Antibody variants against a bacterial hemerythrin HHE cation-binding protein

Target sequence: METISSFLTQDHRACDEEFASMENEVASENWEEANTKLIKFSNDLLHHFDMEEKVMFSAFESKTGMTQGPTAMMRMEHEQMRGLLEDLKNDVNSTDKNHFFGVSESLMMLMQQHNMKEEQMLYAMADAHLGDAVSDVVENMKAI

Starting antibody Fv (chains numbered sequentially; H: marks heavy-chain residues, L: marks light-chain residues, and target residues have no prefix): VH: QITLKESGPTLVKPTQTLTLTCTVSGFSPTLVRDHWIRQPPGKALEWLGVILDSGKAHYNAAFMSRLTITKDNSKNQVVLTMNNMDPVDTATYYCARSDVVPPVLRYWGQGTLVTVSS VL: DIQMTQSPSSLSASVGDRVTITCKASQDIIIGLAWYQQKPGKAPKLLIYDATIRYTGVPDRFSGSGYGTDFTFTISSLQPEDIATYFCQQYLNLPLTFGQGTKLEIK

Folding the sequences together gives this model.
């Protein structure tokens, strides 16, 4: 059965692939295709954040009463990644390869640690605490 | 080299509002988190809150009713405002900066002792 | 909030001794833990992050270990300049929280 862990972890891997694809185009200075890949990556990452913030985090917080702690940290890190996405957009628009890779390195490192915390801790907690509601939460995330 | 320095009053009377300014030198292009932390004499450090480059702030729930953190990126300043000071708020106040990864408090100001006394 | 409990609260040792300080988290923090050194009247200085990684310029005699809730900080051969208070800090969750500190003195 599909769980919050399996669904969102798969989405993390999809975003990782899109990130790598975008970086490859910038490395080759294929700026038109880099912009296309950036838009795809940005839209999918922001959609991932929306699924978590509007559906999964909200359900977890309501069920457990925990509004501080792991979901608060994750929400803060999402805001940082939104800022880094805007910086990447500016760098592709201005064809600034060197600044782009400085920003993308920071984003990659933040994403890796962020995703590890979710995959190893938060998603398992959500599956455990939400119990019978897990399949409804997954269906609601898919509807976003 | 990034340098942080706290400035503001060192003596405040009970009920008054404390305002501290952290001035950051040696600008970094990487996204950062700027924190306010205090240390009462002989006690553990207490995290007060953090502000992001966007201007969004997150506060320790224990202080959030009295606490505002703001940031002026054009001046490289981070400002702490804490209302209704009490003698128990006597502490050394530090500003600190963390990088994106790892989110550890790598850079600290020298701290400023704020005494709250009648 | 995640509480960080250090042991011992104070410690006296001789130059050359091995010193061990422990830190327990009230919840699983994976490896989201740092160790700091604070000398009297000074700001804290980062020594160890991600439980085990020495920060740049930190001498080899300082080390950290642990995972989950139980963490250990070690000075392999105590030096006179190591007189300080040492504390742990978790950065997995908000609010950030600190251990109460271990005051280290040399006999």
């Amino acid at each position: 059965m599909e769980t919050i862990s399996s669904f969102l972890t798969q989405d993390h891997r999809a975003c990782d692939e899109e990130f790598a694809s975008m970086e490859n185009e910038v490395a080759s200075e294929n700026w038109e295709e880099a912009n296309t890949k950036l838009i795809k990556f940005s839209n999918d990452l922001l959609h991932h954040f929306d699924m978590e913030e509007k559906v999964m985090f909200s359900a977890f917080e309501s069920k457990t009463g925990m509004t501080q702690g792991p979901t608060a940290m994750m929400r803060m890190e999402h805001e940082q990644m939104r800022g880094l996405l805007e910086d990447l957009k500016n760098d592709v628009n201005s064809t600034d390869k060197n600044h782009f890779f400085g920003v993308s390195e920071s984003l990659m490192m933040l994403m890796q640690q962020h995703n590890m915390k979710e995959e190893q801790m938060l998603y398992a907690m959500a599956d455990a605490h939400l119990g019978d509601a897990v399949s409804d939460v997954v269906e609601n995330m898919k509807a976003i | 080299q990034i340098t942080l320095k706290e400035s503001g009053p060192t003596l405040v009377k009970p009920t008054q509002t404390l305002t501290l300014t952290c001035t950051v030198s040696g600008f970094s292009p990487t996204l950062v988190r700027d924190h306010w932390i205090r240390q009462p004499p002989g006690k553990a450090l207490e995290w007060l809150g953090v502000i992001l480059d966007s201007g969004k702030a997150h506060y320790n729930a224990a202080f959030m009713s009295r606490l505002t953190i703001t940031k002026d990126n054009s001046k490289n300043q981070v400002v702490l405002t804490m209302n209704n000071m009490d003698p128990v708020d006597t502490a050394t106040y530090y500003c600190a900066r963390s990088d994106v990864v790892p989110p550890v408090l790598r850079y600290w100001g020298q701290g400023t002792l704020v005494t709250v006394s009648s | 909030d995640i509480q960080m409990t250090q042991s011992p609260s104070s410690l006296s040792a001789s130059v050359g001794d091995r010193v061990t300080i422990t830190c327990k988290a009230s919840q699983d923090i994976i490896i989201g833990l740092a160790w700091y050194q604070q000398k009297p009247g000074k700001a804290p200085k980062l020594l160890i992050y991600d439980a085990t990684i020495r920060y740049t310029g930190v001498p080899d005699r300082f080390s950290g270990s642990g995972y989950g809730t139980d963490f250990t900080f070690t000075i392999s051969s105590l030096q006179p300049e190591d007189i300080a208070t040492y504390f742990c800090q978790q950065y997995l969750n908000l609010p950030l929280t600190f251990g109460q500190g271990t005051k280290l003195e040399i006999k």

All structures and binding effects described here are computed predictions, not measurements.

Trial 1. Problem: How would binding to the target shift if the starting design, our first baseline, took on H:R33E? Solution: It is predicted to weaken greatly. In CDR-H1, H:R33 forms a salt bridge with E77, hydrogen-bonds to Q80 and rests against M76 and Q80. The variant cannot be placed reliably on the target, but glutamate plausibly brings a repelling negative charge close to E77. The baseline stays.

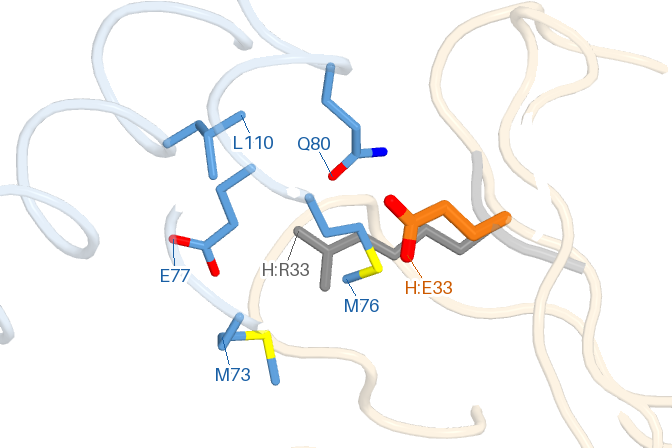
H:R33E overlaid on the baseline pose near M76, E77 and Q80, with the old side chain gray, the new one orange and target residues blue. In every panel, a dashed line is a polar contact in that particular model; some don't hold up in repeat predictions, and the text doesn't count them.

Trial 2. Problem: With L:L94D, is binding tightened or loosened? Solution: Loosened sharply, the prediction says. This CDR-L3 leucine lies against A72, M73 and M76, while its backbone hydrogen-bonds to that of G69. No dependable pose emerges with aspartate, whose charge probably suits this nonpolar patch poorly. Leucine is kept.

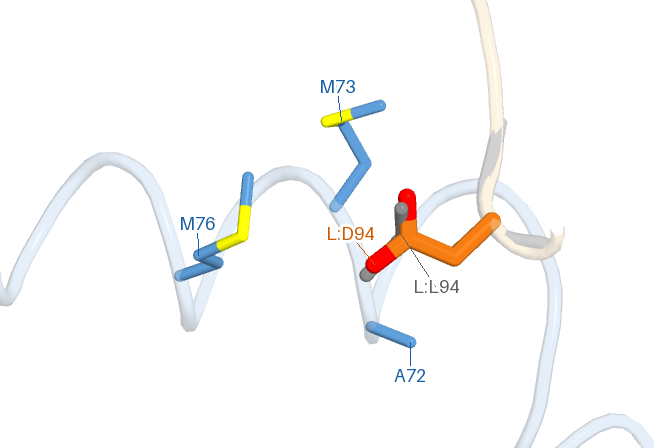
L:L94D overlaid on the baseline pose beside A72, M73 and M76.

Trial 3. Problem: Before H:L52F goes on the order sheet, does it hurt binding? Solution: Yes, predicted binding suffers badly. H:L52 in CDR-H2 sits against the helical residues M76, E79 and Q80. The variant's placement is uncertain, but since phenylalanine is also hydrophobic, the likely difficulty is fitting its larger, rigid ring. The change is dropped.

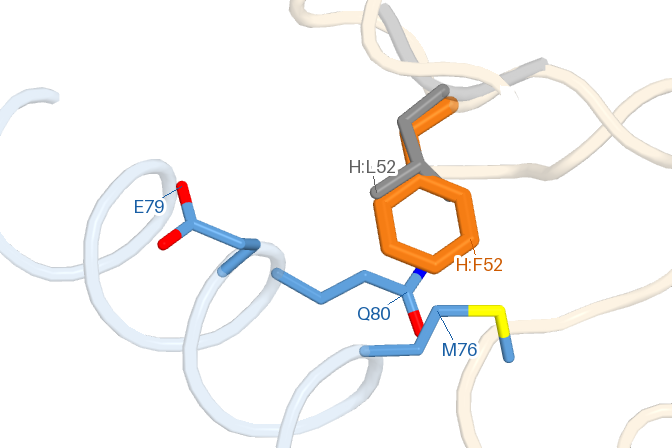
H:L52F overlaid on the baseline pose beside M76, E79 and Q80.

Trial 4. Problem: How would binding shift if the binder took on L:L92W? Solution: It is expected to weaken. L:L92 in CDR-L3 leans on K117, whose long carbon chain can offer a nonpolar surface. Tryptophan may be too bulky here, though the modelled complex is too uncertain to show its contacts. The baseline holds.

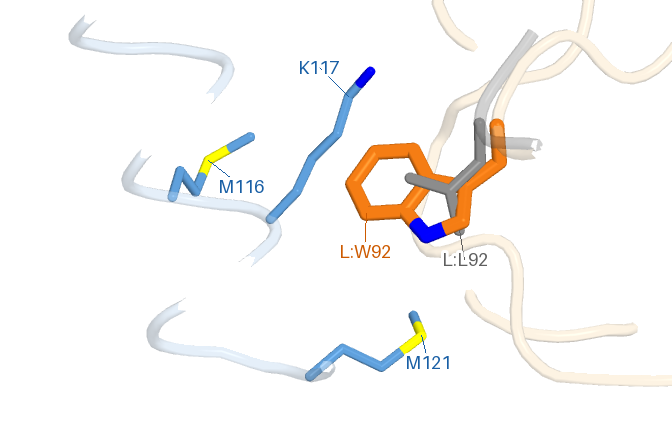
L:L92W with M116, K117 and M121.

Trial 5. Problem: With L:L94T, is binding tightened or loosened? Solution: Much loosened, by the look of the prediction, and no reliable pose results. Threonine is uncharged, yet shorter and more polar than leucine. Together with the aspartate result, this suggests that A72, M73 and M76 need a hydrophobic partner long enough to reach them. Leucine stays.

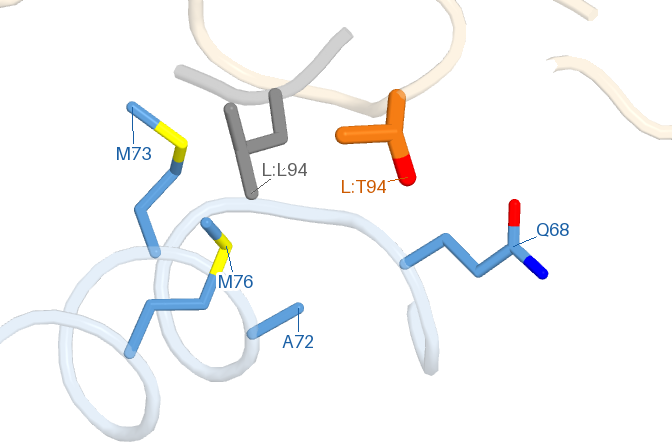
L:L94T with Q68, A72, M73 and M76.

Trial 6. Problem: Before H:V101S is ordered, does it hurt binding? Solution: Yes, computed binding falls steeply. H:V101 in CDR-H3 nestles against M109, L110 and Q113. Serine's contacts cannot be assigned with confidence, but a small polar side chain presumably gives up much of that packing. Valine is retained.

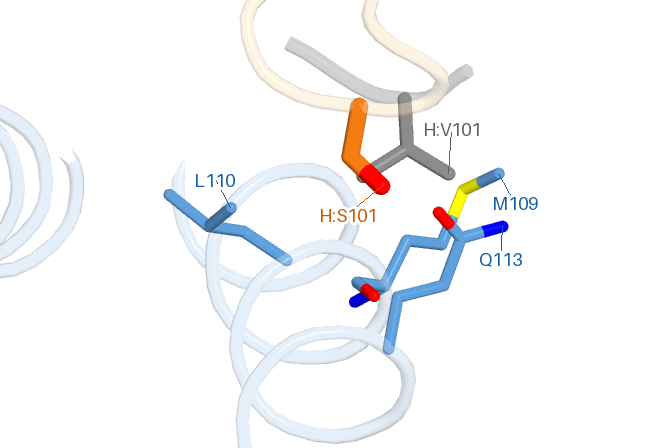
H:V101S overlaid on the baseline pose beside M109, L110 and Q113.

Trial 7. Problem: How would binding shift with H:V101W instead? Solution: It is predicted to weaken greatly, again without a trustworthy pose. Tryptophan has ample nonpolar surface but probably cannot fit where valine meets M109, L110 and Q113. The site appears to need something both compact and hydrophobic, and the baseline is unchanged.

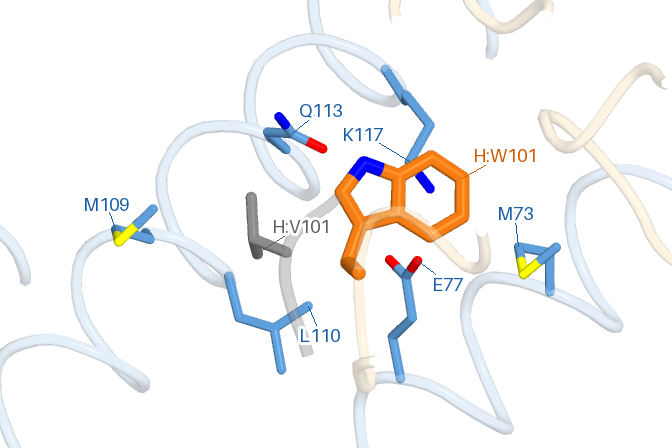
H:V101W overlaid on the baseline pose among residues including M109, L110 and Q113.

Trial 8. Problem: With L:G32F, is binding tightened or loosened? Solution: Greatly tightened, as modelled. Glycine at this CDR-L1 position makes no consistent target contact, whereas phenylalanine lies against M116 and K117, probably filling vacant space with nonpolar surface. Elsewhere, H:P103 meets Q113 and L:I30 meets Q120, while L:L94 loses contact with M76. This variant becomes the baseline.

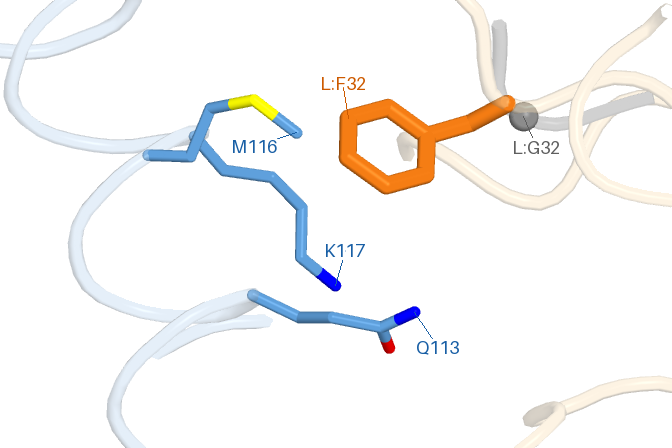
L:G32F with Q113, M116 and K117.

Trial 9. Problem: Before H:R33Q goes on the order sheet, does it hurt binding? Solution: No, it is actually predicted to help. Glutamine gives up arginine's salt bridge to E77 and, in this model, only brushes M76 and Q80. However, H:L31 gains contact with G83, H:V100 with Q80 and H:V101 with S106, while H:P103 leaves Q113. A smaller, neutral residue may let the heavy-chain loops settle without the repulsion suspected for glutamate. The change joins L:G32F in the baseline.

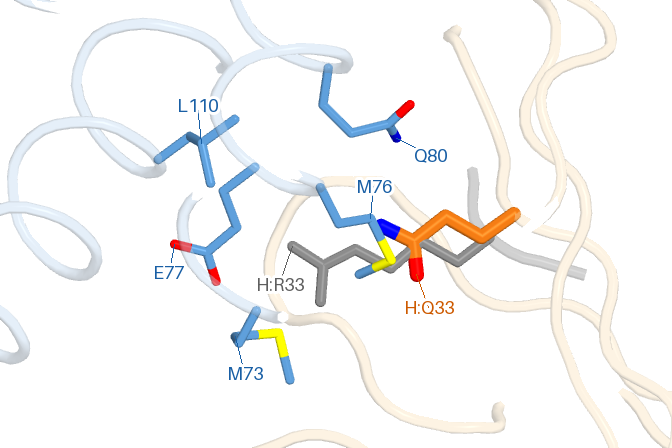
H:R33Q with M73, M76, E77, Q80 and L110.

Trial 10. Problem: How would binding shift if the binder took on H:L31S? Solution: It is expected to stay about the same. The CDR-H1 leucine rests on G83 and L84, whereas serine only grazes L84 and D87. That packing apparently contributes little. The baseline keeps leucine.

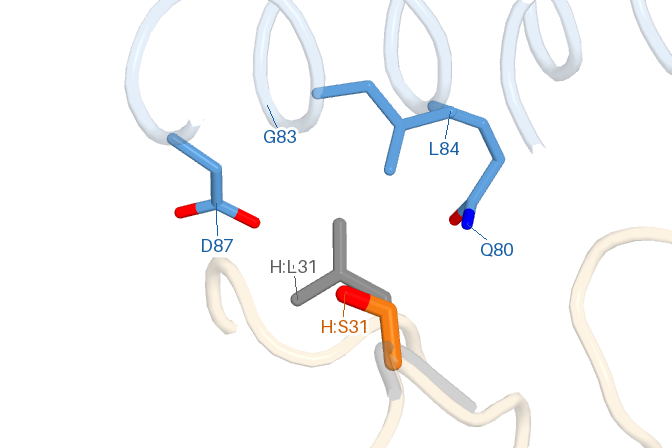
H:L31S with Q80, G83, L84 and D87.

Trial 11. Problem: With H:V32Q, is binding tightened or loosened? Solution: Seemingly neither, going by the prediction. H:V32 in CDR-H1 makes only glancing contact with Q80, and glutamine finds no steady target partner, so there is probably little to gain or lose. The change is not adopted.

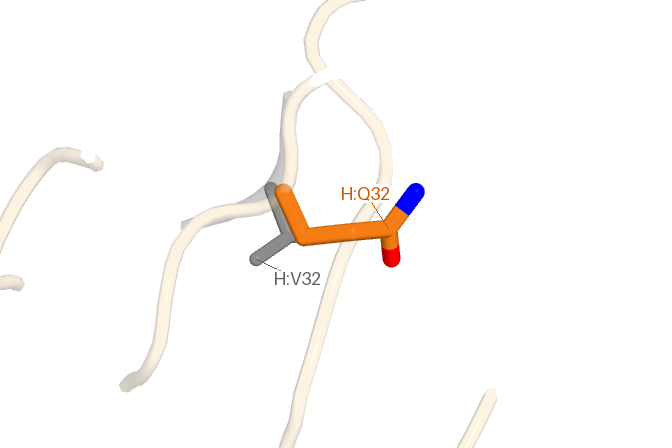
H:V32Q, with no target residue near enough to draw.

Trial 12. Problem: Before H:H58F is ordered, does it hurt binding? Solution: No, computed binding improves. Histidine in CDR-H2 contacts M76, while phenylalanine reaches both R75 and M76. Its less polar ring plausibly suits methionine and the carbon chain of arginine. The backbone of L:Y91 also gains a hydrogen bond to K117, and H:V101 loses S106. The change enters the baseline.

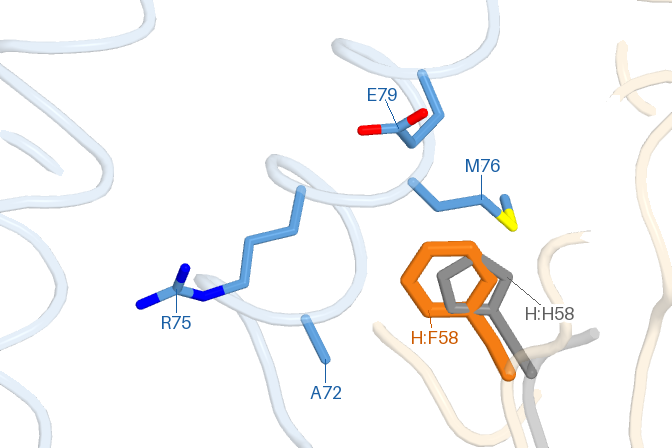
H:H58F with A72, R75, M76 and E79.

Trial 13. Problem: How would binding shift if the binder took on L:N93S? Solution: Hardly at all, according to the prediction. L:N93 in CDR-L3 sits against G69 and P70, where a target loop enters a helix. Serine only skims these residues and M73, suggesting that asparagine's closer fit is dispensable. The baseline keeps asparagine.

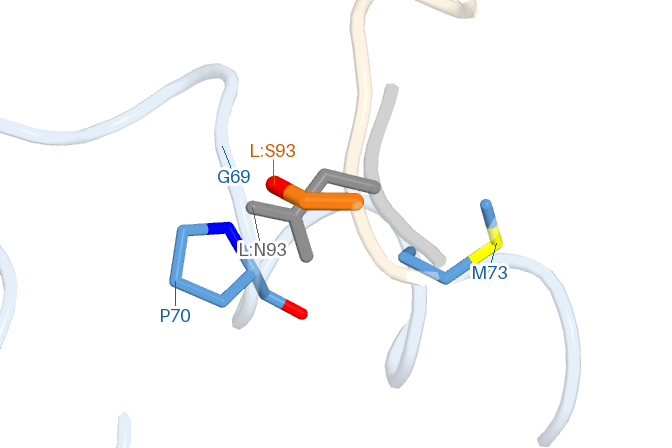
L:N93S with G69, P70 and M73.

Trial 14. Problem: With H:L31T, is binding tightened or loosened? Solution: Neither appreciably, as modelled. Threonine trades leucine's packing against G83 and L84 for faint contact with L84 and D87, and H:Q33 loses its packing against Q80. As with serine, the position seems tolerant of a small polar residue. Leucine remains.

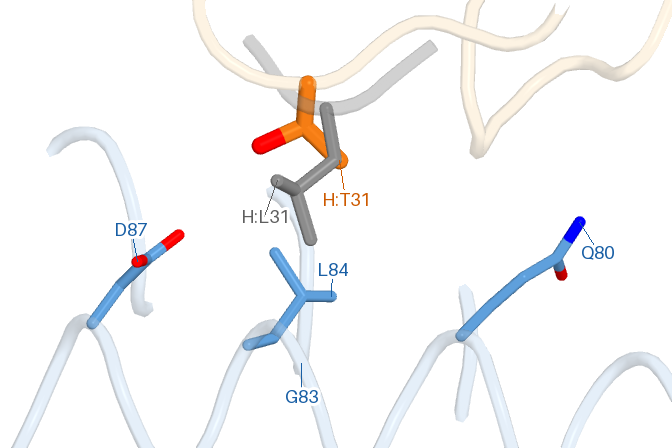
H:L31T with Q80, G83, L84 and D87.

Trial 15. Problem: Before L:I30T goes on the order sheet, does it hurt binding? Solution: No, it is predicted to be essentially neutral. The CDR-L1 isoleucine touches M116, Q120 and M121, of which threonine keeps only M121. Hydrogen bonds from L:D50 to Q113, L:Y67 to Q120 and the L:Y91 backbone to K117 disappear, while one forms between the backbones of L:L94 and G69. The contacts do not explain why these losses cost so little. The baseline stands.

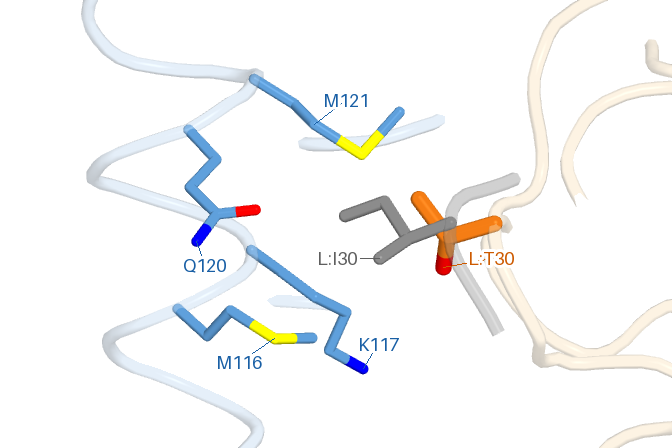
L:I30T with M116, K117, Q120 and M121.

The best design overall carries L:G32F, H:R33Q and H:H58F. It is predicted to bind far better than the start, and its interface is modelled with confidence.

Final sequence: VH: QITLKESGPTLVKPTQTLTLTCTVSGFSPTLVQDHWIRQPPGKALEWLGVILDSGKAFYNAAFMSRLTITKDNSKNQVVLTMNNMDPVDTATYYCARSDVVPPVLRYWGQGTLVTVSS VL: DIQMTQSPSSLSASVGDRVTITCKASQDIIIFLAWYQQKPGKAPKLLIYDATIRYTGVPDRFSGSGYGTDFTFTISSLQPEDIATYFCQQYLNLPLTFGQGTKLEIK

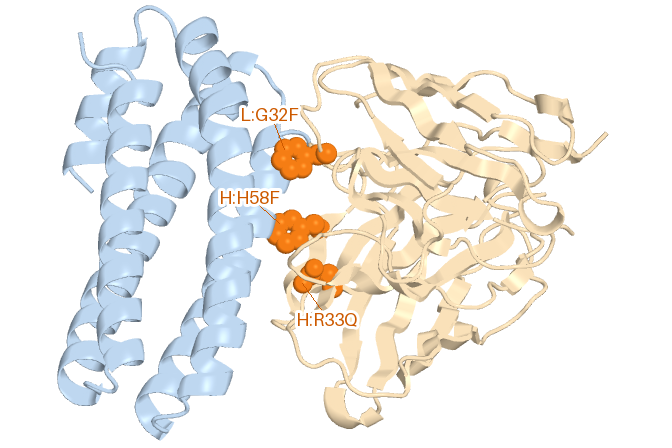
The final complex, with the target pale blue, the binder pale orange and the side chains changed by L:G32F, H:R33Q and H:H58F as orange spheres.

What does this target want from a binder? The predictions favor well-fitted hydrophobic side chains against its methionine-rich helices. Phenylalanine suits L:32, facing M116 and K117, and H:58, facing R75 and M76. Leucine is favored at H:52, against M76, E79 and Q80, and at L:94, against A72 and M73, as is a compact valine at H:101, against M109 and L110. At H:33 they prefer neutral glutamine, which hydrogen-bonds to Q80 in the final model. H:31, H:32, L:30 and L:93 tolerate the changes tried.

The predictions argue against negative charge at H:33, short polar or charged replacements at L:94, serine at H:101, and bulky aromatic rings at H:52, H:101 or L:92.